The target was a HEPN domain-containing protein from Aestuariivivens.

Target sequence: MKNQSTQLFEKAFKNLTEANKELYRPEEDIIAYSICKNSQMAIMNFLKGYLSKRGVNPDAYKTIDQLFDKCKTLNKNFEKIDLSNLNCTNHEMDSRYCHEVSKINTCFATANNLYAFLKDEKELTS

Starting minibinder sequence: SKKEKAKKLIKIIKLRIDNFQQTFNFAASLVKDEPFDSFEDKFDSIVSDNPFMSEQYKVIKKLLKKLEKLLS

Co-folded model of the target and the binder:
Amino acid sequence: MKNQSTQLFEKAFKNLTEANKELYRPEEDIIAYSICKNSQMAIMNFLKGYLSKRGVNPDAYKTIDQLFDKCKTLNKNFEKIDLSNLNCTNHEMDSRYCHEVSKINTCFATANNLYAFLKDEKELTS
Amino acid sequence: SKKEKAKKLIKIIKLRIDNFQQTFNFAASLVKDEPFDSFEDKFDSIVSDNPFMSEQYKVIKKLLKKLEKLLS
């Protein structure tokens, strides 16, 4: 049985992969909600995975901001990650579209940047 | 029309370039102090190390080829 940290990191990577597949659609039918939702789930699961790896119970934190604040107390290098642009879900979203396509890109890019950060910090290898 | 299809394709290409640039710029900042023999080596290292960037780079090239075909 894999430990909780490994399971959370794998779940985060799967979320990111699903968001990426939607971005790959060569047609105009990109589903903005799916990209943002999967990107935010990836961020949440990456942060939870990091906390679990550091012996902190991730269930004690409810939001991305709470998870991120705790991660920053454990490793100040998390300050390199900018989460301030995760605004796509702060509007009432059409379930099929986010009208501001640039915000969708930032949502996915933020999640991918967190992946790159954790990989560079050697946290995603056991 | 060809023109409308081309406009849509250009919009998609711009989106994917923007995403690639945001992710590449961040990844490059993480390795800013690492020695590379050339910019080309640095670019190849960063892009190949991230499956989402490498796939996006391939998709951008494919979309540009599709645009060339549409306009030929």
């Amino acid at each position: 049985m894999k430990n909780q940290s490994t399971q959370l990191f794998e779940k985060a990577f799967k979320n990111l992969t699903e968001a990426n597949k939607e971005l790959y659609r060569p047609e105009e039918d990109i589903i903005a909600y799916s990209i943002c939702k999967n990107s935010q789930m990836a961020i949440m699961n990456f942060l939870k995975g990091y906390l679990s790896k550091r012996g902190v119970n991730p269930d004690a934190y409810k939001t991305i901001d709470q998870l991120f604040d705790k991660c920053k107390t454990l490793n100040k290098n998390f300050e390199k990650i900018d989460l301030s642009n995760l605004n796509c879900t702060n509007h009432e979203m059409d379930s099929r579209y986010c009208h501001e396509v640039s915000k969708i890109n930032t949502c996915f890019a933020t999640a991918n940047n967190l992946y790159a950060f954790l990989k560079d910090e050697k946290e995603l290898t056991s | 029309s060809k023109k409308e299809k081309a406009k849509k394709l250009i919009k998609i290409i711009k989106l994917r370039i923007d995403n690639f640039q945001q992710t590449f710029n961040f990844a490059a900042s993480l390795v800013k102090d690492e020695p590379f023999d050339s910019f080309e080596d640095k670019f190849d290292s960063i892009v190949s190390d991230n499956p989402f960037m490498s796939e996006q780079y391939k998709v951008i090239k494919k979309l540009l080829k599709k645009l060339e075909k549409l306009l030929s």

All structures were predicted, and every outcome was inferred from them rather than measured.

## Trial 1: F26H

F26H was far inferior to the starting design by the score. In binder helix 1, F26 had rested against target K80, I81, N113, A116 and F117. With histidine, the binder could not be placed reliably. The smaller, more polar ring may have suited this partly hydrophobic patch poorly, at least in this sequence background.

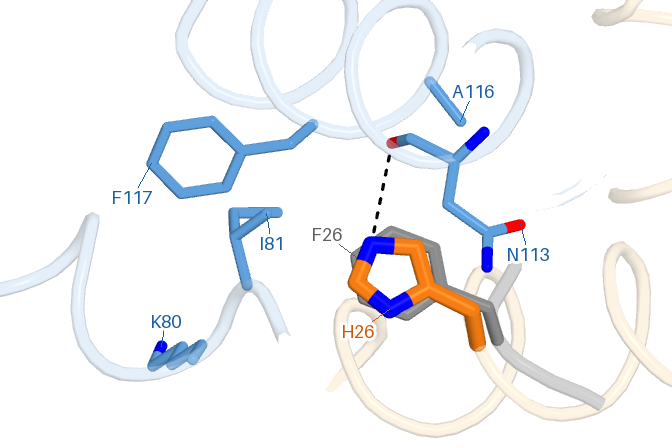
F26H is shown with the old side chain gray, the new one orange, and target residues including I81 and F117 blue. Only one of the repeated predictions is pictured each time, with dashes for its possible hydrogen bonds; the description keeps to bonds found in a majority of the models.

## Trial 2: E55Y

E55Y was superior by the score and became the current lead. The helix 3 glutamate had lain against target Y24, whereas tyrosine met target N20. Binder P51 gained contact with target Y115, although binder N50 lost its hydrogen bond to target N112. A neutral ring plausibly suited this uncharged surface better than a carboxylate.

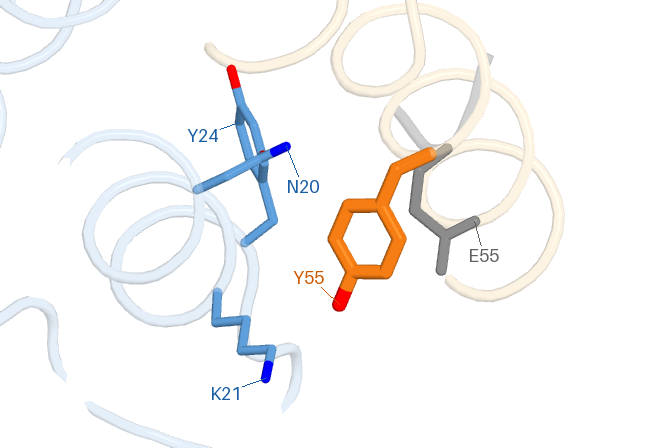
E55Y is shown beside target N20, K21 and Y24.

## Trial 3: R16Y/D18E/F52Y

R16Y/D18E/F52Y scored as far inferior to the current lead. In helix 1, R16 had hydrogen-bonded to the target's L23 backbone and D18 to its N105. In helix 3, F52 had nestled among target residues including F13, L16 and Y115. Burying a hydroxyl there could be costly, but no dependable complex emerged and no single mutation could be blamed.

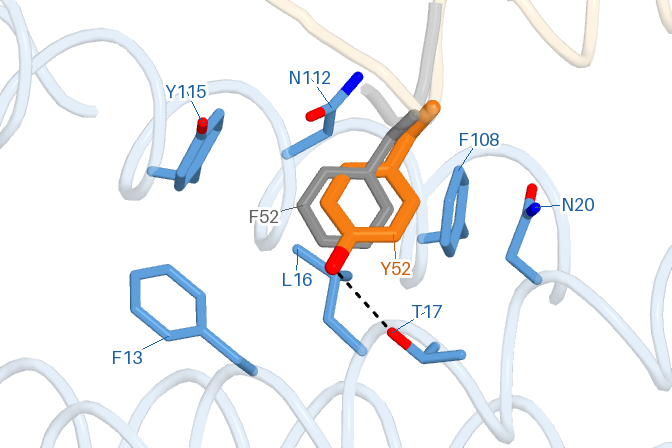
F52Y is shown among target F13, L16, F108 and Y115.

## Trial 4: D49I/N50Y/Q56F

By the score, D49I/N50Y/Q56F was greatly inferior. Isoleucine in helix 2 traded a salt bridge with target K119 for contact with target A116. The loop tyrosine moved from target Y115 to N112, N113 and A116, while the helix 3 phenylalanine found no lasting partner. The new contacts may not have repaid the lost charge pair and weakened helix 3 packing.

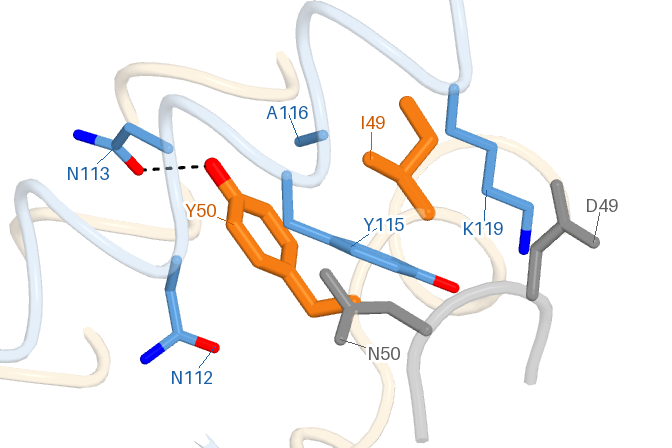
N50Y and D49I appear with target N113, A116 and K119.

## Trial 5: R16I/N19L/K66Y

The R16I/N19L/K66Y variant was far inferior by the score. Binder R16 had engaged target L23 and Y24, binder N19 in helix 1 had hydrogen-bonded to target N105, and binder K66 in helix 3 had only grazed target P26. The variant's placement was too uncertain to show which change mattered.

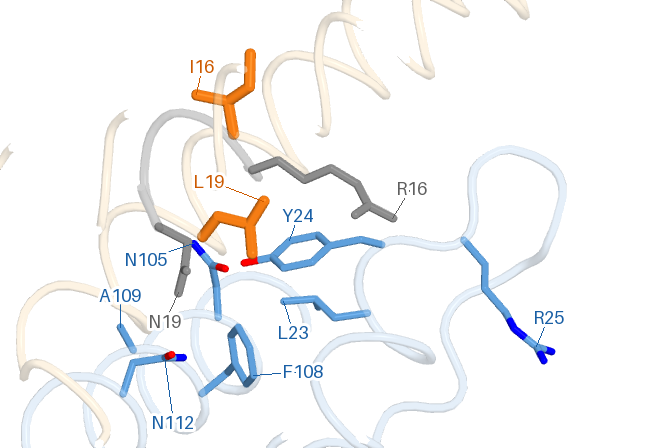
N19L and R16I are overlaid on the earlier design's pose, near target L23, Y24 and N105.

## Trial 6: D49E

D49E proved inferior by the score. This helix 2 position kept its backbone hydrogen bond to target K119 but lost the salt bridge. Since the charge was unchanged, the extra methylene probably left the carboxylate poorly positioned.

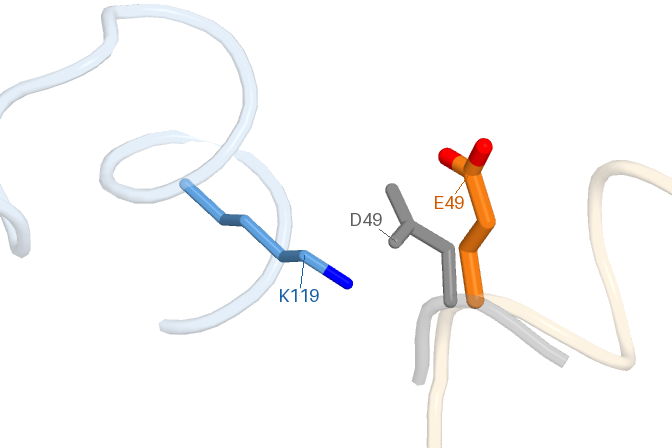
D49E is shown next to target K119.

## Trial 7: T23M

With T23M, the design was superior by the score and replaced the current lead. Threonine in helix 1 had touched target A109 and N112. Methionine kept both and reached target F108, which binder F52 also regained. A long, flexible, nonpolar side chain seemed to fill the space beside that ring better.

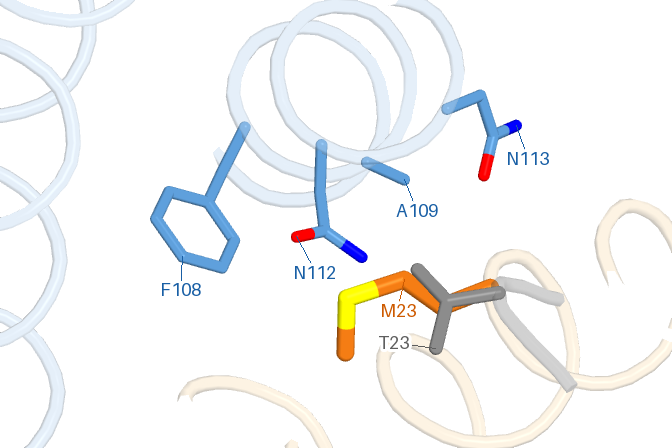
T23M appears with target F108, A109 and N112.

## Trial 8: L15F

L15F scored as superior and was carried forward. Phenylalanine in helix 1 preserved leucine's contact with target V101 and its backbone hydrogen bond to target N105, while adding packing against target L23 and N105. Binder Q56 also gained a hydrogen bond to target Y24. The broader ring likely covered more nonpolar surface.

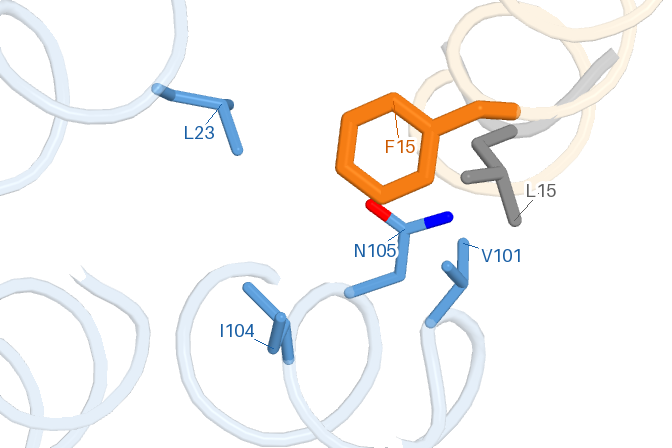
L15F is shown among target L23, V101, I104 and N105.

## Trial 9: Q22I/M23A/Y55I

Q22I/M23A/Y55I was far inferior to the current lead by the score. Binder position 22, in helix 1, lost its hydrogen bond to target T106. Alanine gave up methionine's packing around target F108, and binder I55 left target Y24 and merely brushed target N20. Any of these losses could have contributed.

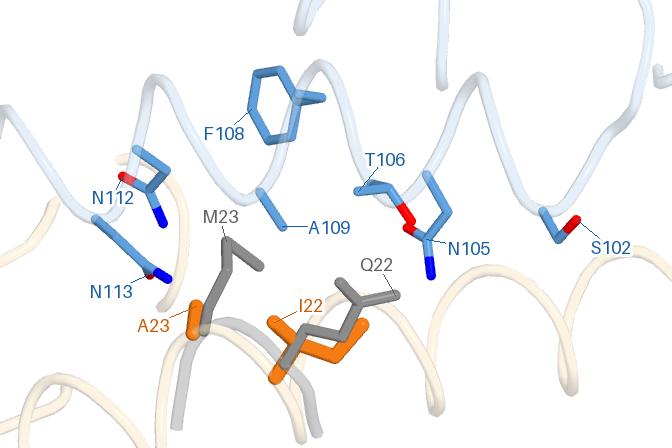
Q22I and M23A appear with target T106, F108, A109 and N112.

## Trial 10: Y55F

Y55F left the score essentially level, so tyrosine stayed. Both rings lay against target Y24, suggesting that the hydroxyl added little at this helix 3 position.

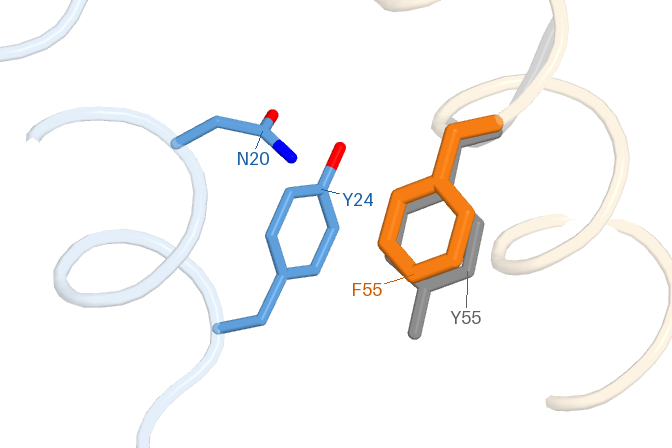
Y55F is shown beside target N20 and Y24.

## Trial 11: D18N/N19H/L30A

The score placed D18N/N19H/L30A as greatly inferior. Binder D18 and N19 had both engaged target N105, while L30, farther along helix 1, had covered target A116, F117 and D120. Disturbing two separate parts of the helix may have been too much, but no reliable complex was available to inspect.

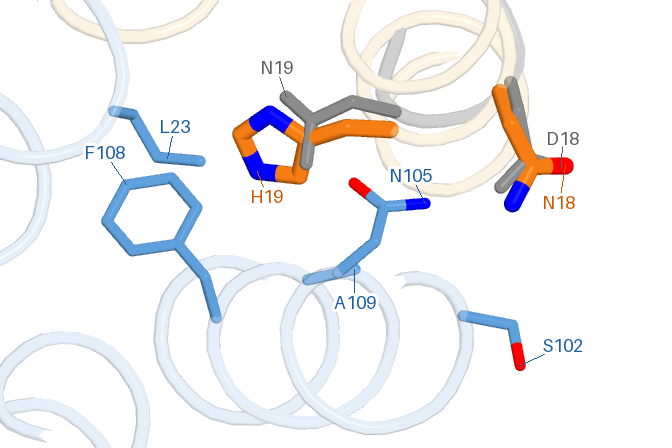
N19H and D18N appear near target N105, F108 and A109.

## Trial 12: F15I/M23Q/F52N

F15I/M23Q/F52N was far inferior by the score. Binder I15 touched target Y24 in place of phenylalanine's partners, and binder Q23 kept only target N112. Binder N52 hydrogen-bonded to target N20 but retained only target L16 from the ring's broad packing. New polar bonds apparently could not replace so much hydrophobic contact, though the three effects were not separated.

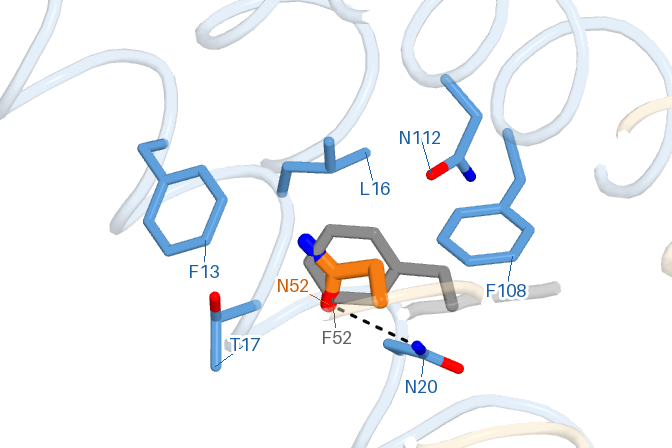
F52N is shown among target F13, L16, N20 and F108.

## Trial 13: V59I

V59I was roughly equivalent by the score and was not kept. Either side chain leaned on target Y24 from helix 3, so the additional carbon seemed to offer little.

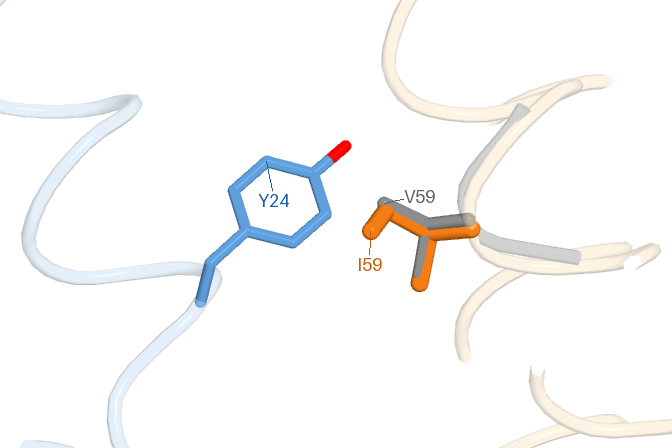
V59I is shown next to target Y24.

## Trial 14: F26L

By the score, F26L was inferior to the current lead. Leucine kept target N113 and picked up A109, but no longer reached target K80, I81 or F117. Nearby, binder L30 lost target A116 and D120. Hydrophobicity alone appeared insufficient, and a flat ring may have fitted better.

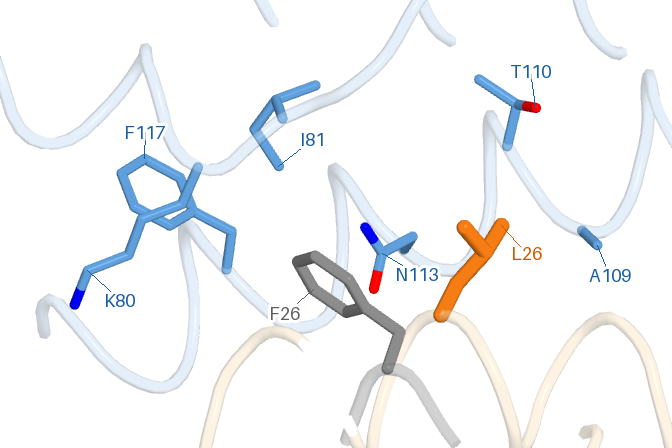
F26L appears with target I81, A109, N113 and F117.

## Trial 15: N19L/N50D/Q56N

N19L/N50D/Q56N was superior by the score, and all three mutations entered the current lead. Leucine extended binder position 19's packing from target N105 to F108 and A109. The loop aspartate preserved a hydrogen bond to target N112, and the helix 3 asparagine kept one to target Y24 while shedding its packing there. Added nonpolar contact was a plausible cause, but no mutation was isolated. The result also showed that N19L, present in trial 5, could be tolerated in different company.

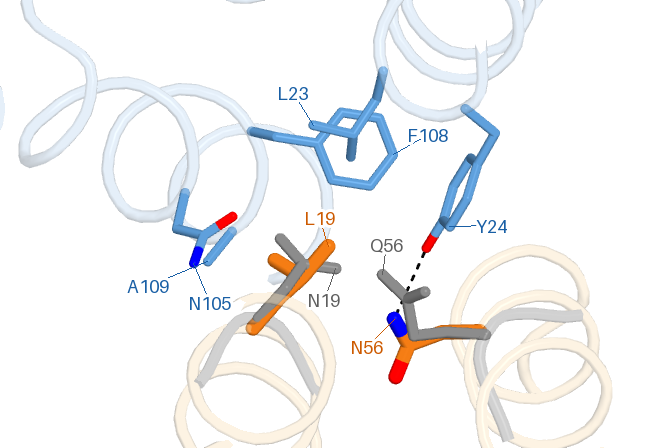
N19L and Q56N appear with target Y24, N105, F108 and A109.

## Trial 16: D18A

D18A scored about even with the current lead and was not adopted. Alanine lost the hydrogen bond to target N105 and scarcely reached that residue. The bond therefore seemed dispensable, perhaps because water could satisfy the same groups.

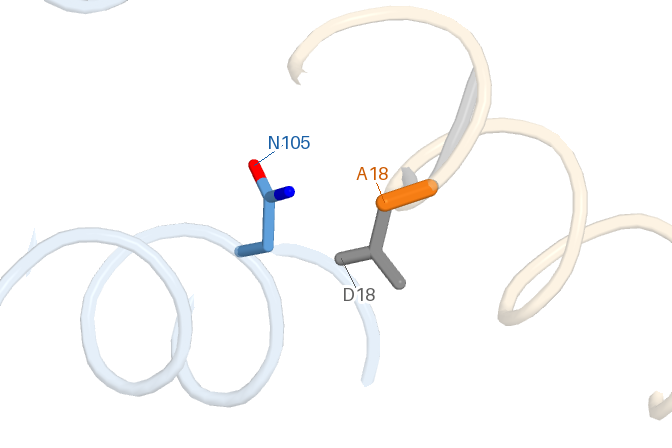
D18A is shown beside target N105.

## Trial 17: F26H

F26H was this time comparable by the score, and phenylalanine stayed. Histidine retained target N113 but lost I81 and F117. The contacts did not explain the contrast with trial 1, although the intervening mutations may have made the interface less dependent on this site.

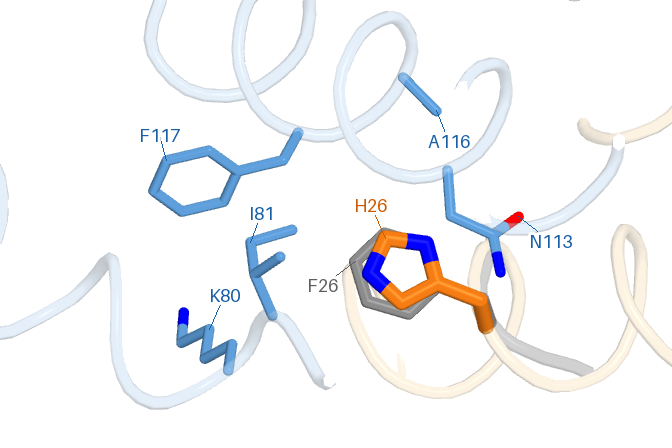
F26H appears with target I81, N113 and F117.

## Trial 18: F26W

F26W came out far inferior by the score. Tryptophan kept target I81, N113 and F117, added target K80, and hydrogen-bonded to the target's N113 backbone. These contacts did not account for the decline; the larger ring may have fitted with strain.

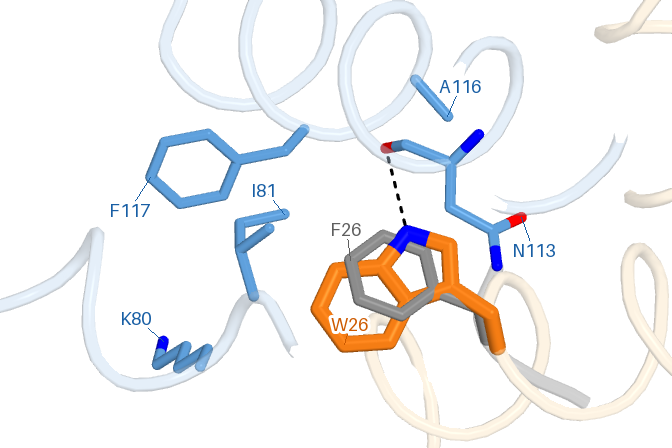
F26W is shown among target K80, I81, N113 and F117.

## The final design

The best design came from trial 15 and carried L15F/N19L/T23M/N50D/E55Y/Q56N. It was far superior to the start by the score, and its interface was predicted with confidence.

Final sequence: SKKEKAKKLIKIIKFRIDLFQQMFNFAASLVKDEPFDSFEDKFDSIVSDDPFMSYNYKVIKKLLKKLEKLLS

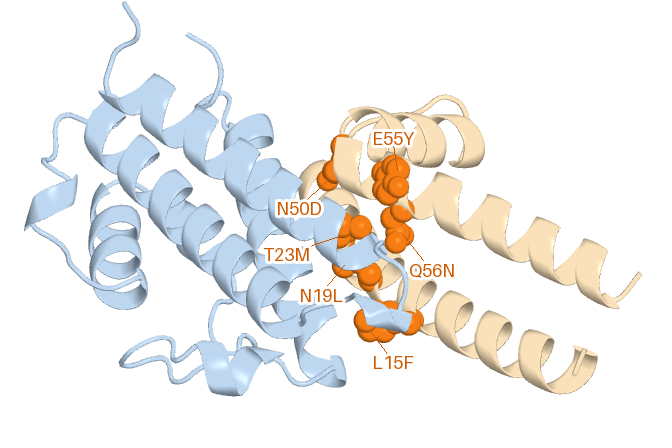
The whole final complex shows the target pale blue, the binder pale orange, and side chains differing from the start as orange spheres.

The predictions favored a nonpolar face on binder helix 1: phenylalanine at 15 against target L23 and V101, and methionine at 23 against target F108 and A109. Leucine at 19 joined that patch, though it was tested only in combinations. Phenylalanine was the most dependable choice at 26, beside target I81 and F117, with binder L30 extending the surface.

On helix 3, they favored an aromatic ring at 55 and accepted valine or isoleucine at 59, both facing target Y24. Binder F52 made broad contact around target F13, L16 and F108, although it was never changed alone. Among polar positions, aspartate was preferred to glutamate at 49, near target K119. Binder R16, Q22, D50 and N56 supplied hydrogen bonds of untested individual value, while D18 could give way to alanine.

The predictions argued against leucine or tryptophan at 26, and tolerated histidine there only in the later background. They also disfavored combinations that stripped large hydrophobic side chains from the interface, even when new hydrogen bonds appeared.